The target is an HPt domain-containing protein from Actinoplanes, possibly a single domain of it: MEDGREGEIRTRLADIGGPEPGDGERALMARLVRSFVGKTPAGVELLGELLRGGDPEAVRDHAHSMKGSAANIGADQLAAIFREVEDAARDGAVPDPDLTIGRLAAEQALVLGLLEDVAAELERV

The starting binder is a nanobody, numbered sequentially along its chain rather than by an antibody scheme: QVQLQESGGGLVQAGGSLRLSCAASGGTVREINMAWFRQAPGKAREFAAGIAPLGGDTDYEDSVKGRFTISRDNAKNTMYLQMNSLKPEDTAVYYCAASDDVGIWFRDMLKDADYWGKGTQVTVSS

The predicted pose of the binder on its target:
Amino acid sequence: MEDGREGEIRTRLADIGGPEPGDGERALMARLVRSFVGKTPAGVELLGELLRGGDPEAVRDHAHSMKGSAANIGADQLAAIFREVEDAARDGAVPDPDLTIGRLAAEQALVLGLLEDVAAELERV
Amino acid sequence: QVQLQESGGGLVQAGGSLRLSCAASGGTVREINMAWFRQAPGKAREFAAGIAPLGGDTDYEDSVKGRFTISRDNAKNTMYLQMNSLKPEDTAVYYCAASDDVGIWFRDMLKDADYWGKGTQVTVSS
Repeated sequence: MEDGREGEIRTRLADIGGPEPGDGERALMARLVRSFVGKTPAGVELLGELLRGGDPEAVRDHAHSMKGSAANIGADQLAAIFREVEDAARDGAVPDPDLTIGRLAAEQALVLGLLEDVAAELERV
Repeated sequence: QVQLQESGGGLVQAGGSLRLSCAASGGTVREINMAWFRQAPGKAREFAAGIAPLGGDTDYEDSVKGRFTISRDNAKNTMYLQMNSLKPEDTAVYYCAASDDVGIWFRDMLKDADYWGKGTQVTVSS
């Protein structure tokens, strides 16, 4: 039985591209996945900097963007962490930077590898 | 190489509606990130609404959420912004933007979008 993370990713990608996507759709889906994989580590690093800076509005806005990108490709566990950060920041709270980054680092270690495998699969002709 | 042309701006009474269109050529609206930005008099250009490629998600600035709806018509290769319950604060030049970076965050399109329209004026009188 596959881990729920892979199932969430594949379900979302099927919604985006359909059950039997053509070559053009597969290439575009792969570009989407690879862009997310490429941007996420720096996005998490920036969130850590913003959390330490203590500006709830900046934290909220960045967490919102990261949440949207993660949800769009089915990284739902990662999106949930960003949503918690966004919600706290919307209330004027700034979550603990070390705890938050630790949770994000653990989750991205699990999900970015899966996404790399999915992207490679989409790229196979 | 994508060219964007906005239309649908004009004068409207507060509480009214307008629909903006962004017709694209040289590219396919289904395959790119697209967004609406707006610039009120004396203010910086800011994000209003965005739409991701394929069946991807939409996003909205808080001040327009529930009143504005972004959509696209793939057959007409056109993006739309339906603006309801308009307020004087919505007065701005509205710009269509697009990016070939399929994973770009919509707010980053302000700096990094590949293509921009020339803008269309929306004026909401009280």

The site is helical. Target Ile16, Leu28 and Leu32 offer hydrophobic surface, Ser65, Ser69 and Asn72 offer small polar groups, and charged residues include Arg12, Glu25, Lys39, Asp61 and Arg90. The nanobody meets it with all three CDR loops and framework Asp62. All structures and binding outcomes here come from computation, and none has been measured. Each variant is made from, and compared with, the best design so far, called the template.

Gly56Ala adds a methyl group in CDR2, where the glycine only grazes target Arg12 and Asn72. Against the template, the predicted advantage in binding goes to the template by a wide margin. Ala56 makes no steady contact, and neighboring binder Asp57 loses its backbone hydrogen bond to target Asn72. The loop may depend on a backbone conformation that glycine adopts more easily than other residues.

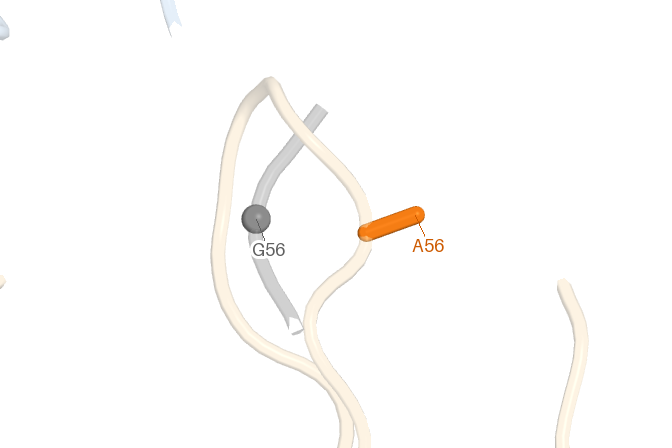
Gly56Ala, with the old binder laid onto the new pose; close-ups show old side chains gray, new ones orange and target residues blue, though none is near enough to draw here. Here and below, any dashes link polar atoms that lie close in one sampled model; the text goes by what most predictions agree on, which may be fewer bonds.

Arg30Tyr/Ile104Trp replaces a CDR1 arginine that forms a salt bridge with target Glu25 and a CDR3 isoleucine that brushes target Lys39. Of the two designs, the template is predicted to be much the better binder. Tyr30 hardly reaches the target, while Trp104 lies against target Leu32, Phe36 and Ser69 and hydrogen-bonds to Ser69 through the backbone. Binder Val102 loses target Leu28, and binder Trp105 loses target Ser65. The missing salt bridge, a CDR3 disturbed by the indole, or both could be responsible.

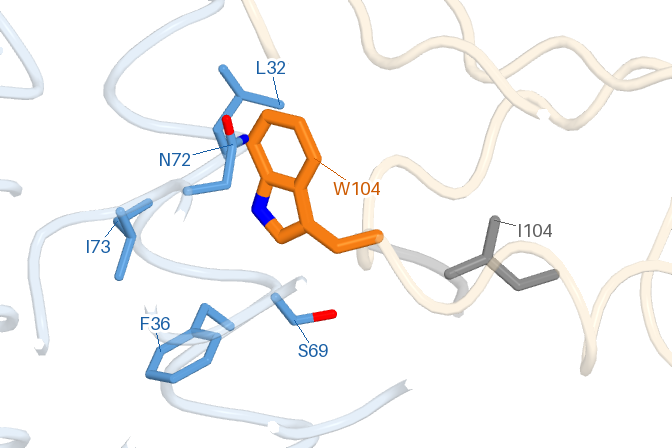
Ile104Trp, with the old binder laid onto the new pose, beside target Leu32, Phe36 and Ser69.

Asp101Leu changes the CDR3 residue that pairs with target Lys39. Judged against the template, it confers greatly diminished binding in the prediction. The variant finds no reliable placement on the target, so its contacts cannot be read. Leucine is similar in size to aspartate but offers the lysine no countercharge, which suggests that this salt bridge helps anchor the loop.

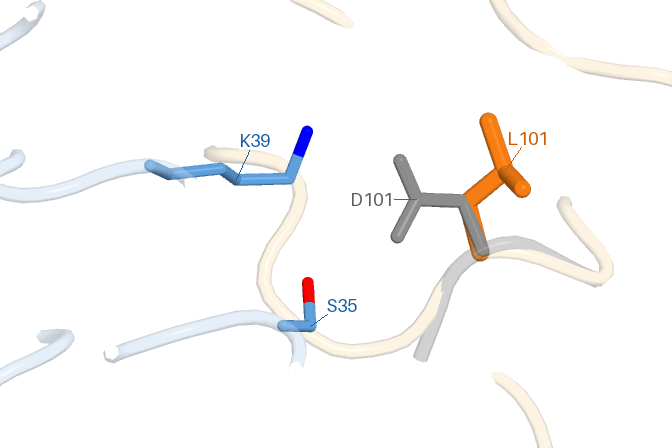
Asp101Leu, with the variant laid onto the earlier design's pose, near target Ser35 and Lys39.

Arg107Lys keeps the positive charge at a CDR3 position in only light contact with target Asp61 and Ser65. In predicted binding, the advantage goes to the variant. Lys107 rests against target Asp61 and forms a salt bridge with it, perhaps because its compact amino group fits there more readily than a broad guanidinium. This variant becomes the template.

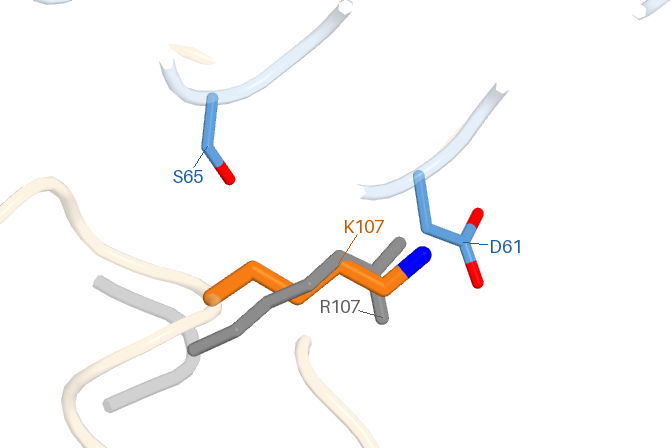
Arg107Lys with target Asp61 and Ser65.

Leu54Phe enlarges a CDR2 side chain that sits against target Ile16 and Leu28. The template is expected to be the better binder by far. Phe54 touches the same partners, but binder Gly55 loses its backbone-to-backbone hydrogen bond with target Ile16, and binder Arg30 and Val102 lose packing against target Glu25 and Leu28, respectively. The rigid ring seems to displace its neighbors where the branched leucine fits among them.

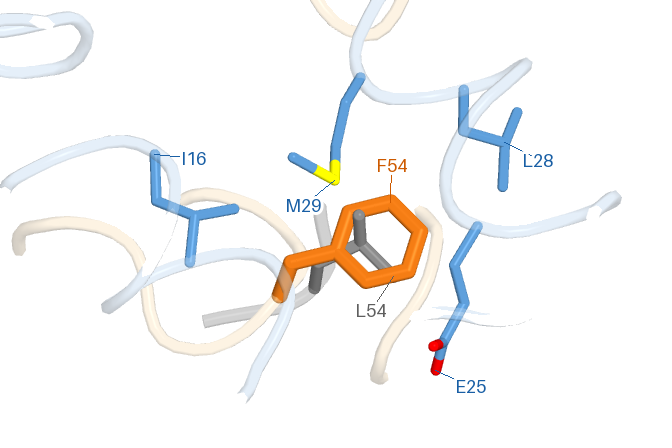
Leu54Phe among target Ile16, Glu25, Leu28 and Met29.

Ala52Tyr/Trp105Tyr alters a CDR2 alanine that scarcely meets target Asn72 and a CDR3 tryptophan that, in this template, leans on target Ser65. Together the edits confer improved predicted binding. Tyr52 packs against target Asn72, Tyr105 covers target Ser65, Met66 and Ser69, and binder Asp62 gains a salt bridge with target Arg60. One ring may fill a gap while the other settles better against the helix, though this comparison cannot divide the credit. Both tyrosines join Lys107 in the template.

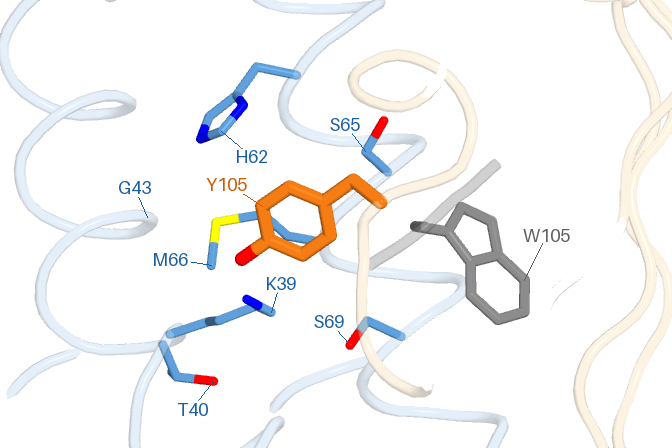
Trp105Tyr with nearby target residues, including His62, Ser65, Met66 and Ser69.

Gly55Arg/Gly56Gln puts long side chains on consecutive CDR2 glycines. The first makes the backbone hydrogen bond with target Ile16, and the second skims target Arg12, Ile16 and Asn72. The computed advantage lies with the template. Arg55 packs against Ile16 without the backbone bond, while Gln56 touches target Ile16, Leu32 and Asn72 and hydrogen-bonds to Asn72. These additions apparently fail to repay the lost bond or the lost freedom of the glycines.

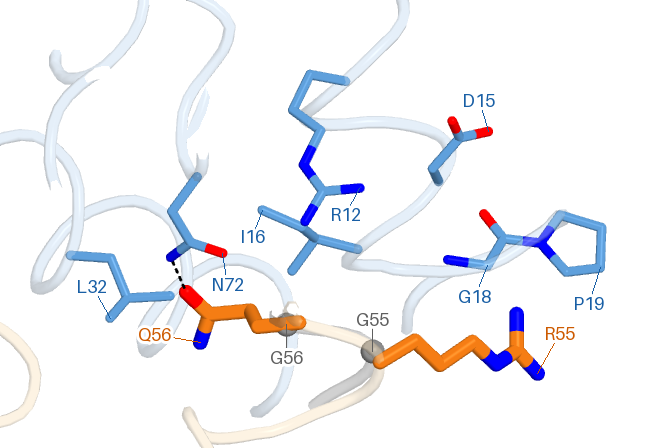
Gly55Arg/Gly56Gln near target Arg12, Ile16, Leu32 and Asn72.

Asp59Trp replaces a CDR2 aspartate that lies against target His64 and hydrogen-bonds to it. Neither design is predicted to be the clearly better binder. Trp59 keeps both interactions and extends to target Lys67 and Gly68, and binder Tyr60 adds a backbone hydrogen bond to target His64. The position evidently has room and does not need a negative charge, but the wider contact brings no evident gain. The template stays.

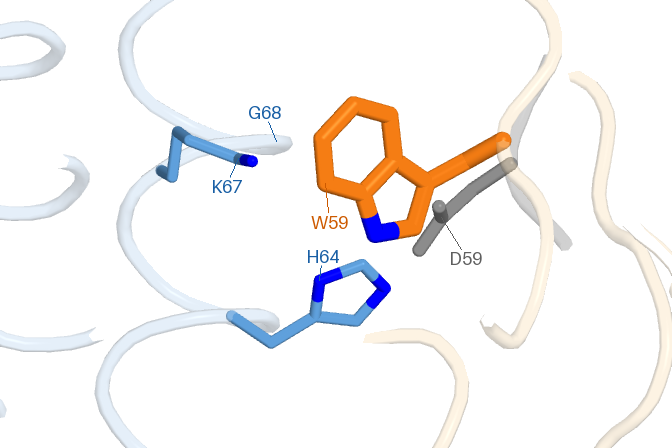
Asp59Trp with target His64, Lys67 and Gly68.

Gly55Leu places a hydrophobic side chain on the residue whose backbone bonds to target Ile16. Relative to the template, it confers diminished binding in the model. Leu55 packs against target Arg12 and Ile16, but the backbone bond disappears, as do the links from binder Asp57's backbone to target Asn72 and from binder Asp62 to target Arg60. Accommodating the leucine probably moves the loop.

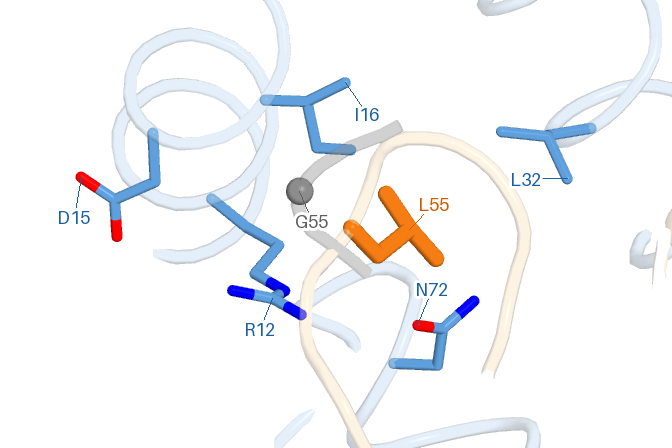
Gly55Leu near target Arg12, Asp15, Ile16 and Asn72.

Gly55Ser puts a small hydroxyl side chain on the same glycine beside target Ile16. The predicted result against the template is about a tie. Ser55 gives up the backbone bond but touches Ile16 and hydrogen-bonds to target Asn72. Binder Asp57 loses its backbone bond to Asn72, binder Tyr52 gains a hydrogen bond to the backbone of target Gly68, and binder Leu54 takes over from Pro53 against target Leu32. These exchanges seem to balance, and the glycine is retained.

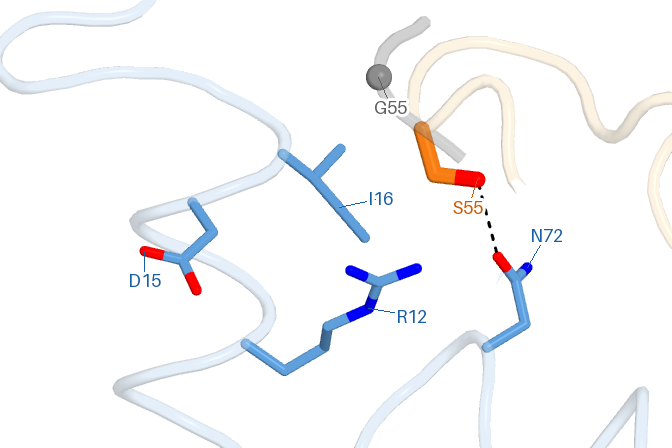
Gly55Ser with target Arg12, Asp15, Ile16 and Asn72.

Gly55Asp introduces a negative charge at that same backbone contact with target Ile16. Of variant and template, neither is expected to bind appreciably better. Asp55 preserves the backbone bond and adds packing against Ile16. Position 55 thus appears to accept short polar side chains more readily than leucine, without profiting from them. The template is unchanged.

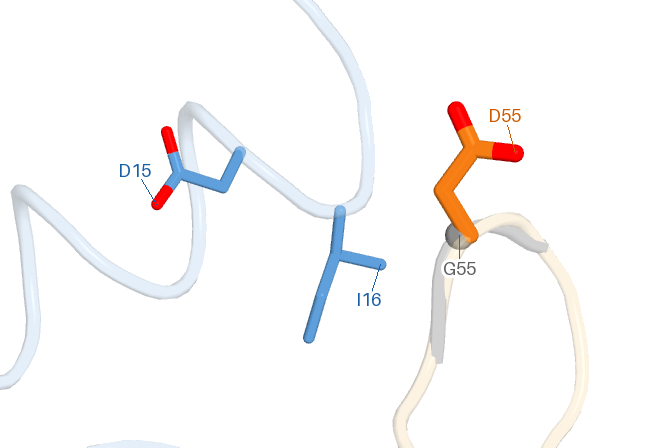
Gly55Asp beside target Asp15 and Ile16.

Tyr52Ala/Asp100Gly removes the ring that rests on target Asn72 and the side chain of a CDR3 residue whose backbone hydrogen-bonds to target Arg31. The pair confers sharply diminished predicted binding. Ala52 is left with a glancing contact, and the salt bridge from binder Asp62 to target Arg60 is lost, although Gly100 keeps the backbone bond. Reduced packing and a more flexible CDR3 could each contribute.

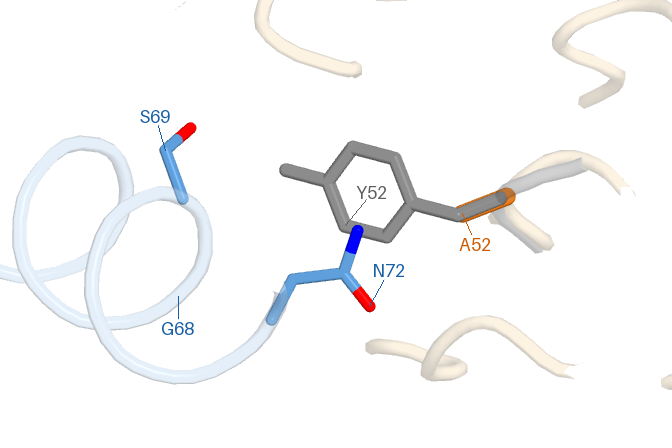
Tyr52Ala near target Gly68, Ser69 and Asn72.

Gly55Leu/Asp100Phe puts hydrophobic side chains on two residues that bond through their backbones, to target Ile16 and Arg31 respectively. The modelled advantage goes heavily to the template. Leu55 touches target Arg12, Asp15 and Ile16 but again lacks the backbone bond, while binder Pro53 loses target Leu32 and binder Asp57 loses its bond to target Asn72. Phe100 keeps its own bond. The decline exceeds that of Gly55Leu alone, suggesting a cost at position 100 that its direct contacts do not explain.

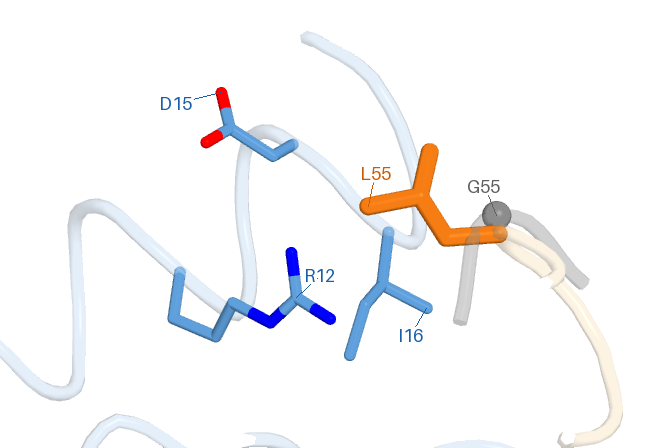
Gly55Leu with target Arg12, Asp15 and Ile16.

Leu54Phe/Gly103Tyr replaces the leucine lying on target Ile16 and Leu28, along with a CDR3 glycine that grazes target Ser35 and Lys39. The better binder in the prediction is the template, by a large margin. The nanobody shifts, bringing Phe54 against target Arg12 and Ile16, and Tyr103 against target Ser35, Phe36 and Ser69. Binder Arg30 gains a hydrogen bond to target Ile16's backbone, but binder Gly55 and Asp100 lose their backbone bonds. The rings may not fit the original arrangement, although Leu54Phe was already costly alone, so Tyr103's share is unknown.

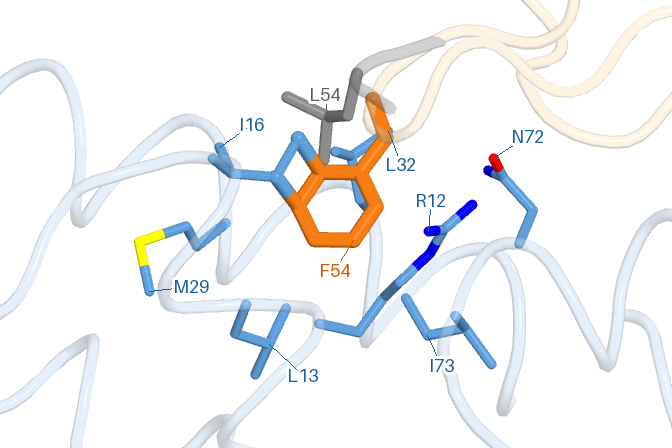
Leu54Phe, with the old binder laid onto the new pose, near target Arg12, Ile16, Met29 and Leu32.

Asp57Arg reverses the charge of a CDR2 residue that forms a salt bridge with target Arg12 and meets target Asn72 through packing and a backbone hydrogen bond. It confers essentially no change in predicted binding. Arg57 brings like charge close to Arg12, yet packs against target Arg12, Ala71 and Asn72 and keeps the backbone bond. Binder Tyr60 also gains a backbone bond to target His64. Either the salt bridge contributes little or the new contacts compensate. Asp57 remains in the template.

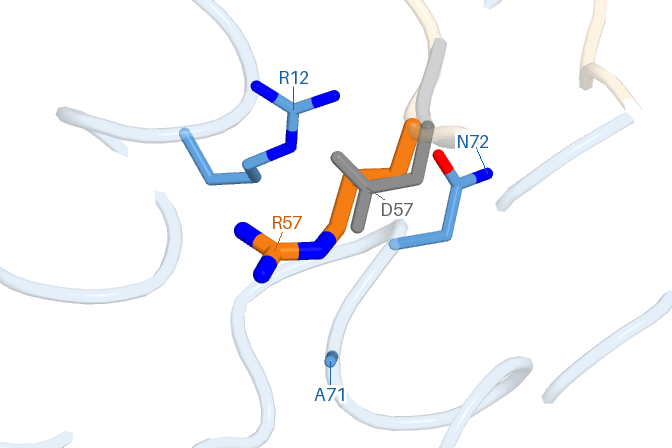
Asp57Arg with target Arg12, Ala71 and Asn72.

Leu54Phe/Asp59Asn enlarges the side chain against target Ile16 and Leu28 and neutralizes the one bonded to target His64. The predicted advantage belongs overwhelmingly to the template. Both new residues keep their partners, and binder Tyr60 gains a backbone bond to target His64. However, binder Gly55 loses its bond to target Ile16, as in every Phe54 variant, and binder Lys65 comes close to the like-charged target Lys67. Phe54 is the likelier cause, given its effect alone and the tolerance of position 59 for tryptophan.

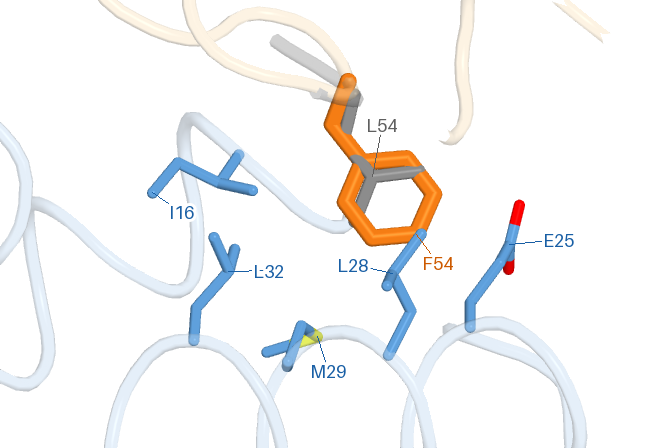
Leu54Phe among target Ile16, Glu25, Leu28, Met29 and Leu32.

Tyr52Ala by itself takes away the ring lying against target Asn72 while leaving binder Tyr105 in place. Of the two designs, the template is computed to bind better. Ala52 hardly reaches Asn72, binder Asp62 loses its salt bridge with target Arg60, and binder Lys107 loses contact with target Ser65. Tyr52 therefore contributes in its own right, perhaps by steadying the wider interface. The milder decline than with Tyr52Ala/Asp100Gly also implies that Asp100Gly carries a cost.

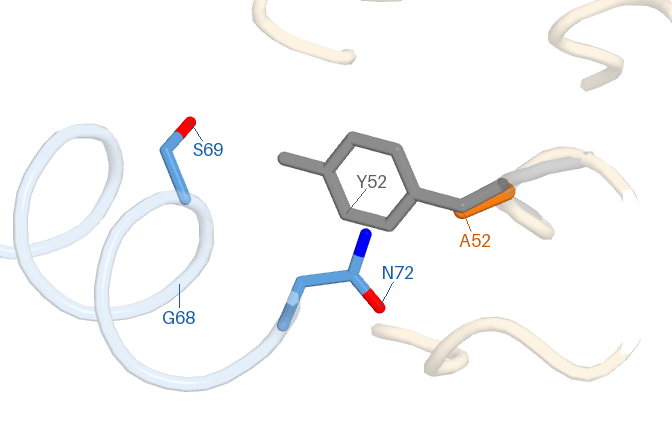
Tyr52Ala with target Gly68, Ser69 and Asn72.

The best design overall carries Ala52Tyr/Trp105Tyr/Arg107Lys. It has a confidently modelled interface and is predicted to bind far better than the starting nanobody.

Its sequence is: QVQLQESGGGLVQAGGSLRLSCAASGGTVREINMAWFRQAPGKAREFAAGIYPLGGDTDYEDSVKGRFTISRDNAKNTMYLQMNSLKPEDTAVYYCAASDDVGIYFKDMLKDADYWGKGTQVTVSS

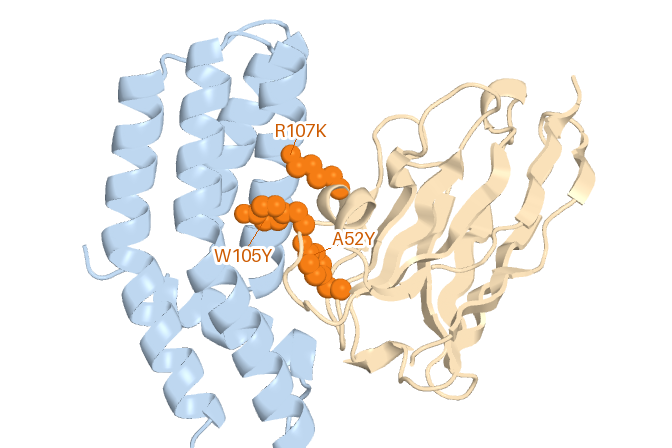
The final complex, with the target pale blue, the binder pale orange and side chains that differ from the start as orange spheres.

For this target, the predictions favor close-fitting aliphatic residues on the hydrophobic patch, with binder Leu54 against target Ile16 and Leu28, supported by Pro53 and Val102 against target Leu32. They favor tyrosine at binder position 52 against target Asn72. Tyr105 lies well along target Ser65, Met66 and Ser69, though its separate benefit is untested.

Among the charges, they favor Asp101 opposite target Lys39, and lysine over arginine at position 107 beside target Asp61, even though the final model shows packing there rather than a salt bridge. Binder Arg30 pairs with target Glu25, and binder Asp62 with target Arg60 and Arg90, but neither was edited alone. Positions 57 and 59 are more permissive, accepting arginine and tryptophan respectively without predicted gain.

The predictions also favor keeping Gly56 and Asp100, with glycine or a short polar residue at position 55. The changes to avoid are phenylalanine at 54, leucine at 55 and loss of the acid at 101. Larger side chains often add contacts here, yet bring no predicted benefit when they displace the loops' backbone hydrogen bonds to the target.